# Variants of a minibinder against ribosomal protein uS10

The target was the small ribosomal subunit protein uS10 from Ciliophora.

Target sequence: MEDPAFEKGKGKGVESESKPQKIRFTLTSTKLQVLENMTSKLISSAKKENLKTYGPVRLPTKILRITVRKSPCGNGTSTFDRLEMRIHKRVVTLICPTDFIKKVTDFNIDPGVEVELHFTDF

Starting binder sequence: SAKAARQEALKRRLARKAIREARRFFRENAGIRGSSEFDRRFKRLVRALVLEIMEANADGRITERGLRYLLRVVARNFGLEFEAEIQ

The predicted pose of the binder on its target:
């Protein structure tokens, strides 16, 4: 029941049921510099806690374009505005206990970045 | 299903906001219609509403169908047409 065998038996032959989880962080933002800063902070924080990290993986940028014109029933003579939003995504994977997730992410969440966590059982 | 309910609720809230903001805008700015100041205020408001809707979609808080629906709501209430392209 206690820890010694589980801690020292880190080899592949020892069954480890309550071990760290593989956690995939998907960071999404329309502001590239803010996203890169946040991603770097996450990786640095994880490495300071001596956690195994994978990434960052740069996913393809999505482009959302909205063209705004006046309604034809009025005068419809020209394009009124053209709005574009580039959506950047980065993926970082950590191997850590669930308790560390809050410490790693809590004080570094920038207001322009959305973070989604996906837990994987390996 | 809980996620779908939250997406639907946000979509409805944004729709009501767009309608309310459009009605307020035309009432409050009727006296300057046709001026460059009217056009600047109009563009600023429409741009802010559309960007908010786009961000909600980018964040997964509304679906692509929700995005298109909300653009139609804005279009009807502001007398506009929208064309949306998603990579």
């Amino acid at each position: 029941m206690e820890d010694p065998a589980f801690e020292k038996g880190k080899g592949k032959g020892v069954e480890s049921e309550s071990k760290p989880q593989k956690i995939r962080f998907t960071l999404t933002s329309t502001k590239l510099q803010v996203l890169e800063n946040m991603t770097s902070k996450l990786i640095s924080s994880a490495k300071k806690e001596n956690l195994k990290t994978y990434g960052p993986v740069r996913l393809p940028t999505k482009i959302l374009r909205i063209t705004v014109r006046k309604s034809p029933c009025g005068n419809g003579t020209s394009t009124f505005d053209r709005l574009e939003m580039r959506i950047h995504k980065r993926v970082v994977t950590l191997i850590c206990p669930t308790d560390f997730i809050k410490k790693v992410t809590d004080f570094n969440i920038d207001p322009g970045v959305e973070v989604e966590l996906h837990f994987t059982d390996f | 299903s809980a996620k779908a309910a939250r997406q639907e609720a946000l979509k409805r809230r944004l729709a009501r906001k767009a309608i309310r903001e459009a009605r307020r805008f035309f009432r409050e700015n009727a006296g300057i219609r046709g001026s460059s100041e009217f056009d600047r205020r109009f563009k600023r408001l429409v741009r802010a509403l559309v960007l908010e809707i786009m961000e909600a979609n980018a964040d997964g808080r509304i679906t692509e169908r929700g995005l298109r629906y909300l653009l139609r709501v804005v279009a009807r209430n502001f007398g506009l047409e929208f064309e949306a392209e998603i990579q």

All structures and binding effects described here were predicted by computation, and none was measured.

(1) The starting binder served as the first template, the best design so far, and received Val50Glu in its second helix and Leu71Ile in its third. It had no reliable placement on the target, so neither original residue had assignable contacts. The variant was predicted to perform worse than the template and was set aside. It too lacked a dependable pose, leaving the cause unclear.

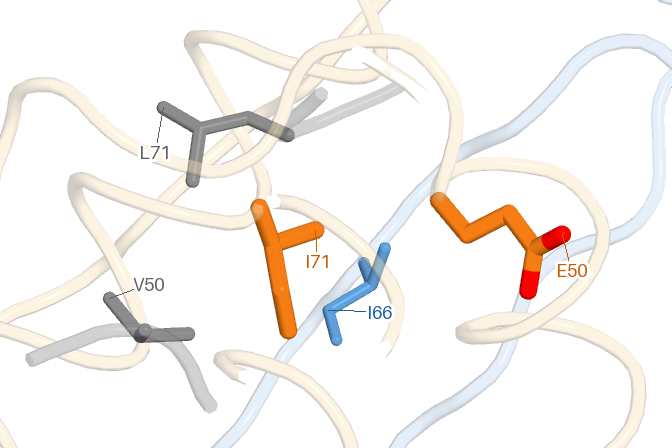
Binder mutations Val50Glu and Leu71Ile are shown with target Ile66, the old binder overlaid on the new pose, with old side chains gray, new ones orange and target residues blue. Here and below, any dashes link polar atoms that lie close in one sampled model; some don't hold up in repeat predictions, and the text doesn't count them.

(2) Leu80Asp and Glu83Trp altered the binder's strand, exchanging a hydrophobic residue for an acid and an acid for a large aromatic. Neither original residue had a known partner. Affinity was expected to fall with this pair, and the template was kept. No trustworthy interface emerged to explain the decline.

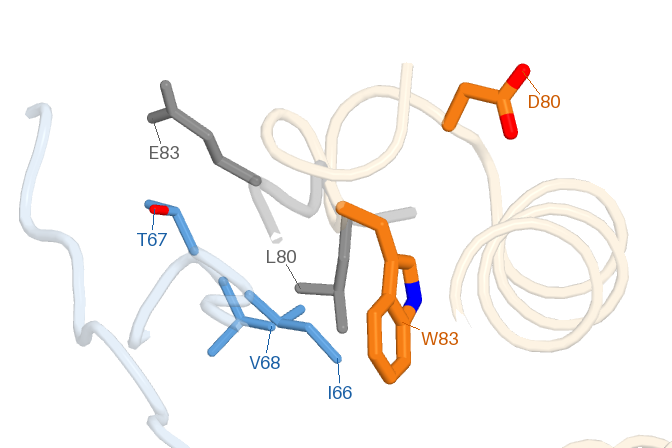
Binder mutations Leu80Asp and Glu83Trp appear with target Ile66, Thr67 and Val68, the old binder overlaid on the new pose.

(3) Leu51Met in the binder's second helix was combined with Glu85Trp in its strand, again at positions with undefined contacts. In the model, this variant engaged the target less strongly than the template did. Its placement remained uncertain, and the effects of the flexible methionine and the bulky tryptophan could not be separated.

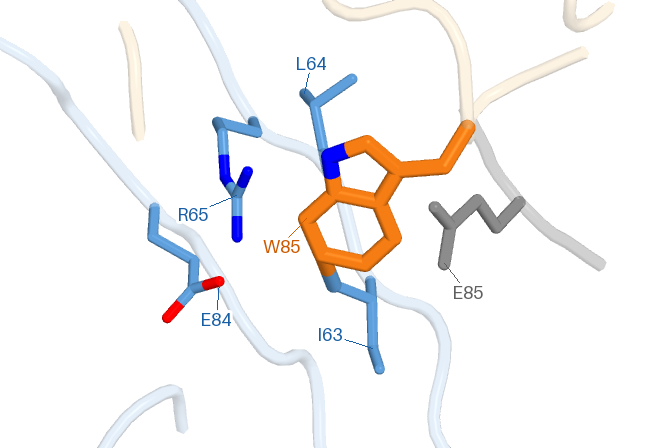
Binder mutation Glu85Trp appears with target Ile63, Leu64, Arg65 and Glu84, the old binder overlaid on the new pose.

(4) Lys43Val replaced a long, charged side chain in the binder's second helix, which had no established partner, with a short, branched one. The mutation was classed as reducing predicted affinity. The complex was still poorly defined, although valine's low preference for helices offered one possible reason.

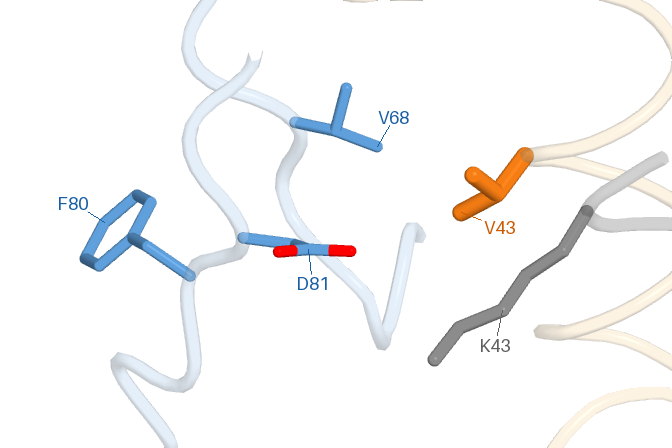
Binder mutation Lys43Val is shown with target Val68, Phe80 and Asp81.

(5) Arg47Met removed a positive charge one turn further along the same helix, where contacts were likewise unknown. Computed binding was impaired, and the starting binder remained the template. Without a settled pose, the loss could not be traced to any interaction.

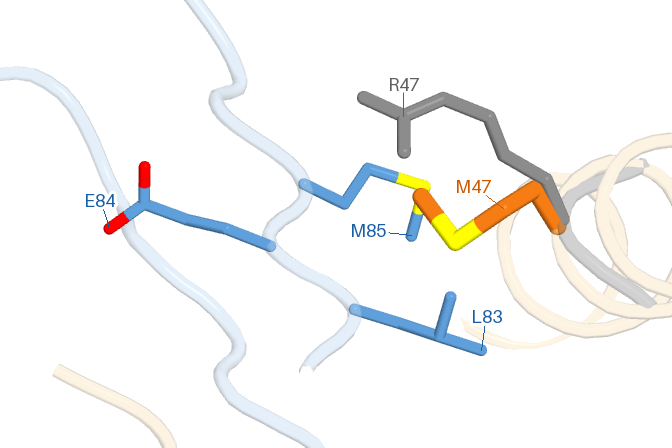
Binder mutation Arg47Met appears with target Leu83, Glu84 and Met85, the old binder overlaid on the new pose.

(6) Asp59Lys reversed a charge at the end of the binder's second helix, where the aspartate had no assignable partner. The change was predicted to enhance affinity greatly, and this design became the template. The binder now took up a well-defined position, with Lys59 resting against target Glu114 and its strand paired with a target strand. The aspartate had probably been repelled by Glu114, whereas a positive side chain suited that acidic neighbor.

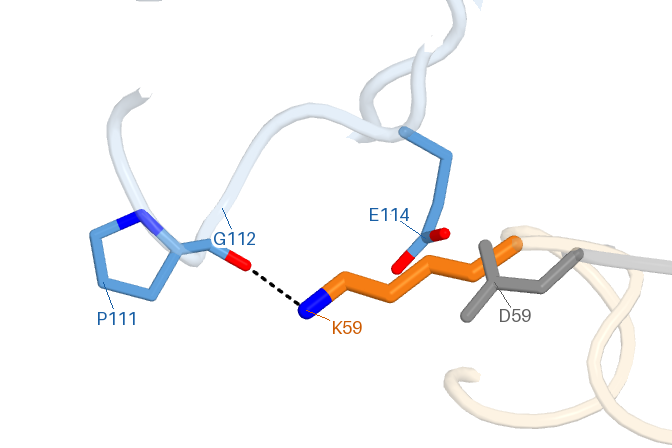
Binder mutation Asp59Lys is shown with target Pro111, Gly112 and Glu114.

(7) Lys59Arg kept the positive charge of the binder residue lying against target Glu114 but changed its shape. The variant was predicted to perform worse than the template, so lysine was retained. The arginine formed a salt bridge with target Glu114, touched Gly112 and donated a hydrogen bond to the backbone of Pro111. These apparently favorable contacts did not explain the result.

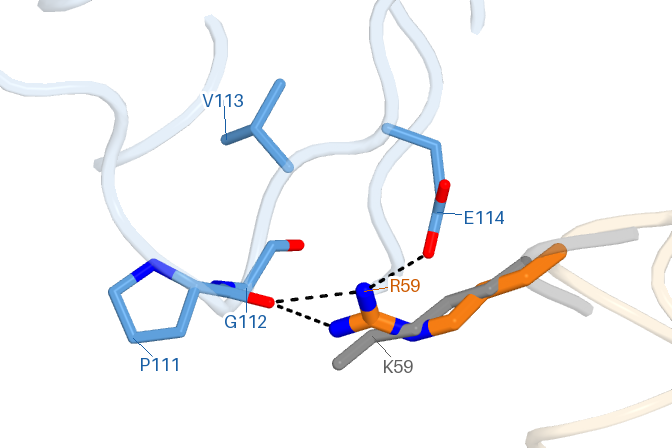
Binder mutation Lys59Arg is shown with target Pro111, Gly112, Val113 and Glu114.

(8) Glu81Tyr changed a binder strand residue that shared a backbone hydrogen bond with target Arg69 and lay against Ser71 and Pro72. With tyrosine there, affinity was expected to fall, and the mutation was not kept. The backbone bond survived, and the tyrosine contacted target Arg69 and Pro72 but not Ser71. Glutamate may have better complemented the target's basic Arg69 and Lys70, although it had made no salt bridge to either.

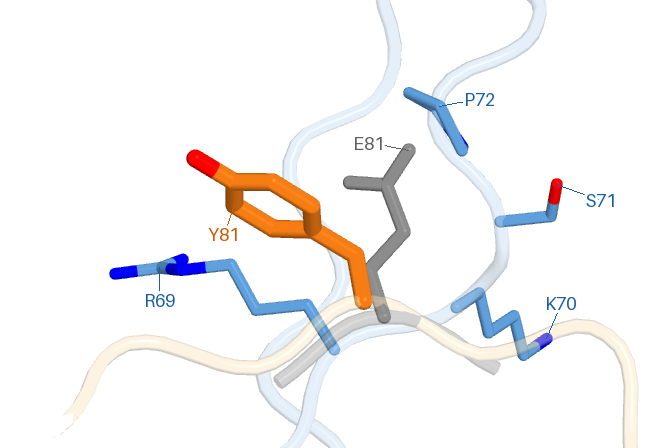
Binder mutation Glu81Tyr is shown with target Arg69, Lys70, Ser71 and Pro72.

(9) Leu80Ser and Glu81Ile changed adjacent residues of the binder's strand. Leu80 had nestled against target Val68 and Lys70, while Glu81 had met Arg69, Ser71 and Pro72. The modelled variant engaged the target far less strongly than the template did, and it could no longer be placed reliably. Losing leucine's hydrophobic contact plausibly loosened the strand pairing, but either mutation could have contributed.

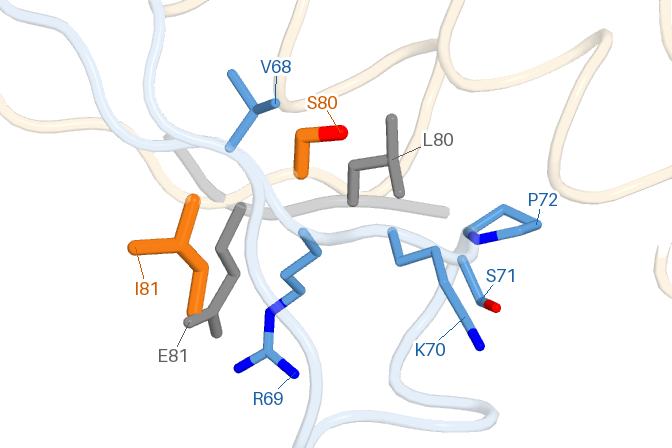
Binder mutations Leu80Ser and Glu81Ile are shown with target Val68 through Pro72.

(10) Phe42Met and Lys43Glu altered neighbors in the binder's second helix that both leaned on target Phe80. The pair was classed as strongly reducing predicted affinity, and the defined pose disappeared. Removal of an aromatic partner for target Phe80, or a new negative charge near target Asp81, might have been responsible; the design did not distinguish them.

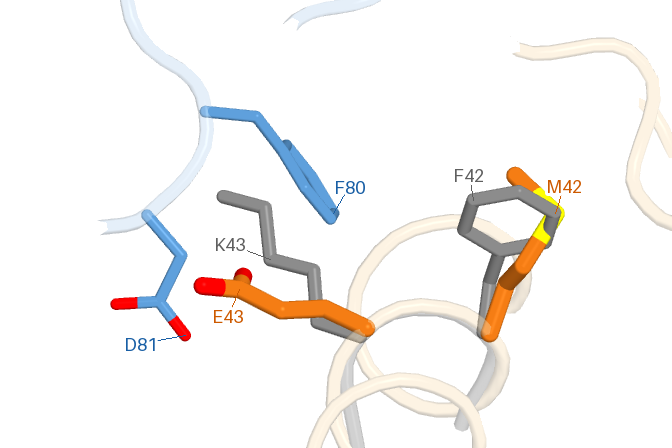
Binder mutations Phe42Met and Lys43Glu appear with target Phe80 and Asp81, the variant overlaid on the template's pose.

(11) Lys43Arg was paired with Ala48Glu in the binder's second helix. Lys43 had touched target Phe80, whereas Ala48 had no consistent contact with the target. Computed binding was severely impaired, and no dependable arrangement of the complex remained. A larger, charged residue at position 48 could have disturbed the binder's own packing, but neither mutation was tested alone.

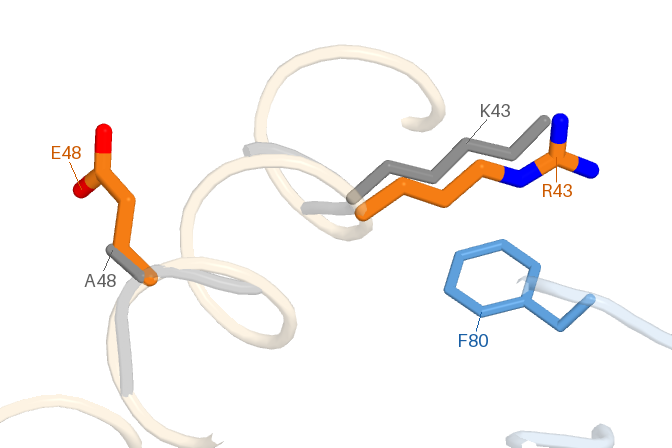
Binder mutations Lys43Arg and Ala48Glu appear with target Phe80, the variant overlaid on the template's pose.

(12) Met54Gly in the binder's second helix accompanied Glu81Gln in its strand. Met54 had spanned target Leu64, Ile66, Leu83, Glu84 and Met85, and Glu81 had lain along target Arg69, Ser71 and Pro72. Together the changes were predicted to reduce affinity greatly, and the binder's position became uncertain. Glycine would have left a largely hydrophobic patch uncovered and weakened the helix, a likely cause, though the loss of charge at position 81 could also have mattered.

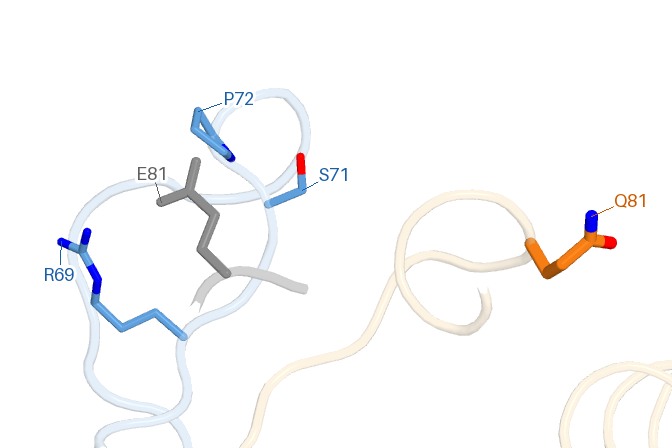
Binder mutation Glu81Gln appears with target Arg69, Ser71 and Pro72, the variant overlaid on the template's pose.

(13) Lys59Arg was combined with Leu80Asn, changing the binder's contact with target Glu114 and its contact with target Val68 and Lys70. The variant was predicted to perform far worse than the template and had no reliable pose. Because Lys59Arg alone had cost less in design 7, the additional loss pointed to Leu80Asn. As with serine in design 9, a polar side chain seemed a poor substitute for leucine beside target Val68.

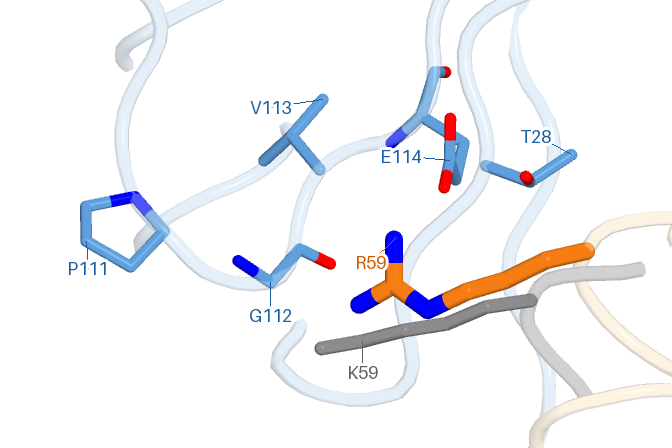
Binder mutation Lys59Arg is shown with target Thr28 and Pro111 through Glu114.

(14) Lys59Arg was combined with Phe82Ile in the binder's strand. Lys59 had rested on target Glu114, and Phe82 on target Ile66 and Val68. Affinity was expected to rise with this pair, and both mutations entered the template. Arg59 again formed a salt bridge with target Glu114 and a hydrogen bond to the Pro111 backbone, while Ile82 touched only Val68. Binder Phe42 and Lys43 lost contact with target Phe80, and binder Glu55 with target Met85. Comparison with design 7 credited the gain to Phe82Ile, at least alongside Arg59. The lost contacts did not explain it, but the smaller, β-branched isoleucine may have suited the strand better.

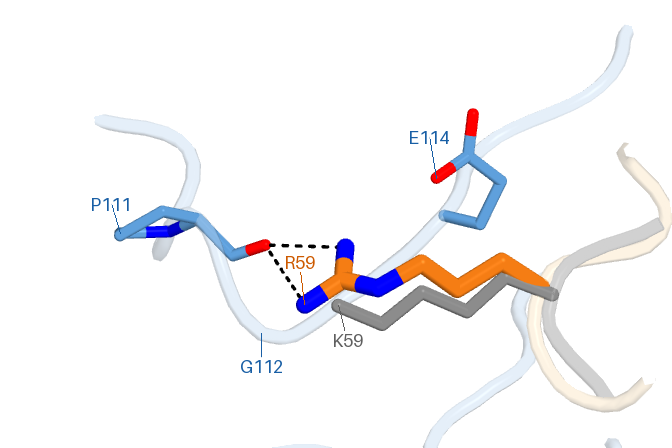
Binder mutation Lys59Arg is shown with target Pro111, Gly112 and Glu114.

(15) Lys43Arg and Asn57Tyr were introduced into the binder's second helix. In the current template Lys43 lay against target Thr79, and Asn57 only grazed target Leu64 and Ile87. The modelled variant engaged the target more strongly than the template did and replaced it. Arg43 now lay against target Phe80, and Tyr57 against target Ile87. Arginine's flat, charged end can suit an aromatic ring, and tyrosine offers more nonpolar surface than asparagine, so either could have helped. The acceptance of Arg43 here also cast suspicion on Ala48Glu in design 11, although the templates differed.

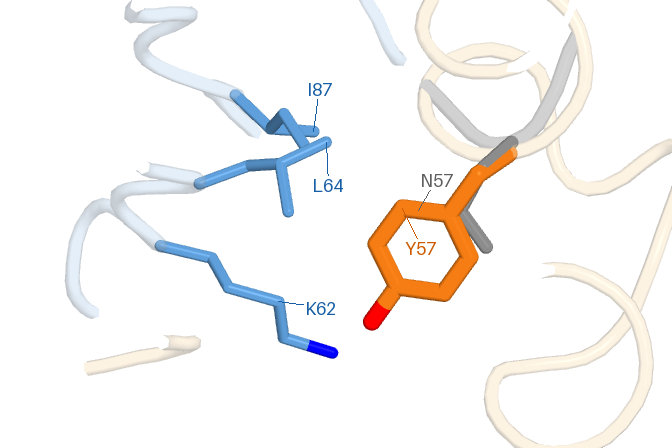
Binder mutation Asn57Tyr is shown with target Lys62, Leu64 and Ile87.

(16) Ala30Glu changed a binder loop residue with no persistent target contact. Glu83Asp shortened a binder strand residue that made a backbone hydrogen bond with target Thr67 and a salt bridge with target Arg69. The pair was classed as roughly neutral for predicted affinity, and the template was kept. Glu30 found no steady partner, and Asp83 preserved both interactions, suggesting that side-chain length mattered little there when the charge was retained.

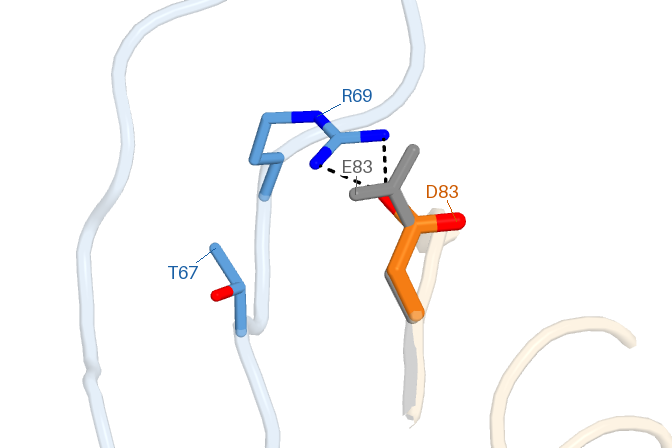
Binder mutation Glu83Asp is shown with target Thr67 and Arg69.

(17) Lys3Tyr in the binder's first helix was paired with Ile82Lys in its strand. Lys3 had formed a salt bridge with target Glu116, and Ile82 had contacted target Val68. Computed binding was severely impaired, and the template stood. Neither new residue held a steady contact. Binder Leu67 parted from target Leu64 and binder Leu80 from target Val68, and binder Glu81 lost its backbone bond to target Arg69. Meanwhile, binder Phe38 reached target Pro72, and binder Phe42 met target Lys70 and Ser71. The binder appeared to have shifted, perhaps because of the lost salt bridge, the charge at a hydrophobic site, or both.

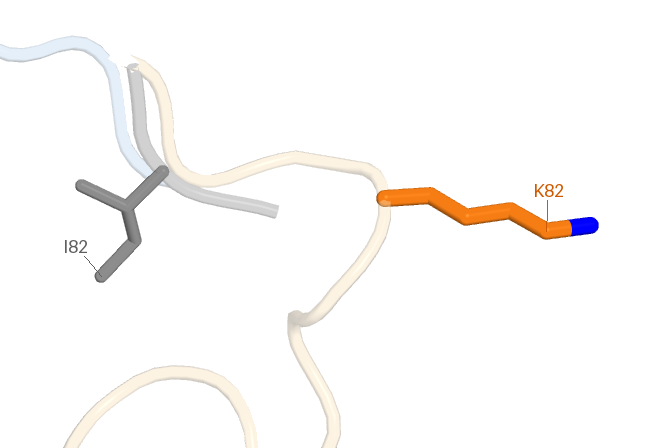
Binder mutation Ile82Lys appears with the old binder overlaid on the new pose and no target residue near enough to draw.

Design 15 was the best overall and was predicted to bind far better than the starting binder, with a well-defined interface. It differed from the start by Lys43Arg, Asn57Tyr, Asp59Arg and Phe82Ile.

Final binder sequence: SAKAARQEALKRRLARKAIREARRFFRENAGIRGSSEFDRRFRRLVRALVLEIMEAYARGRITERGLRYLLRVVARNFGLEIEAEIQ

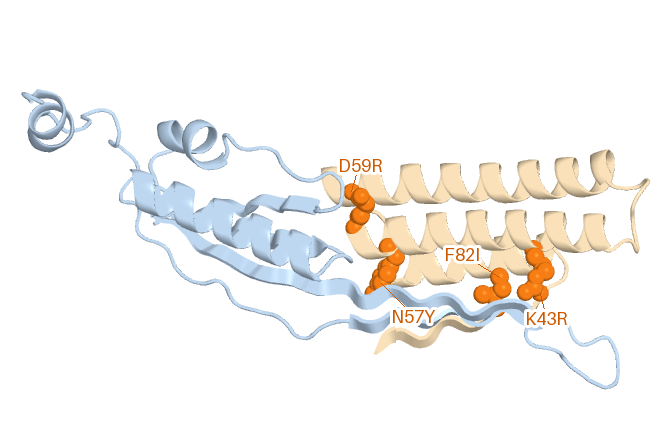
The whole final complex is shown with the target pale blue, the binder pale orange and the side chains that differ from the start as orange spheres.

The predictions favored a binder that paired its strand with the target's, through backbone hydrogen bonds from binder Gly79, Glu81, Glu83, Glu85 and Gln87 to target Ser71, Arg69, Thr67, Arg65 and Ile63, respectively. Along this strand they favored hydrophobic side chains at binder positions 80 and 82, beside target Val68, and glutamate at 81. Either acid served at 83, opposite target Arg69.

In the favored interface, binder Val50, Leu51, Met54, Tyr57 and Ala58 covered a nonpolar surface formed by target Leu64, Ile66, Leu83, Met85 and Ile87, while binder Phe42 and Arg43 met target Phe80. Positive binder residues matched the target's acids: Lys3 with Glu116, Arg47 with Asp81, and Arg59 and Arg61 with Glu114. A positive charge at position 59 had the clearest support from a single mutation, although arginine came out ahead of lysine only when accompanied by Phe82Ile.

The predictions disfavored aspartate at binder position 59, a polar residue at 80 and tyrosine at 81. On the weaker evidence of paired mutations, they also argued against glycine at 54, glutamate at 43 or 48, and lysine at 82.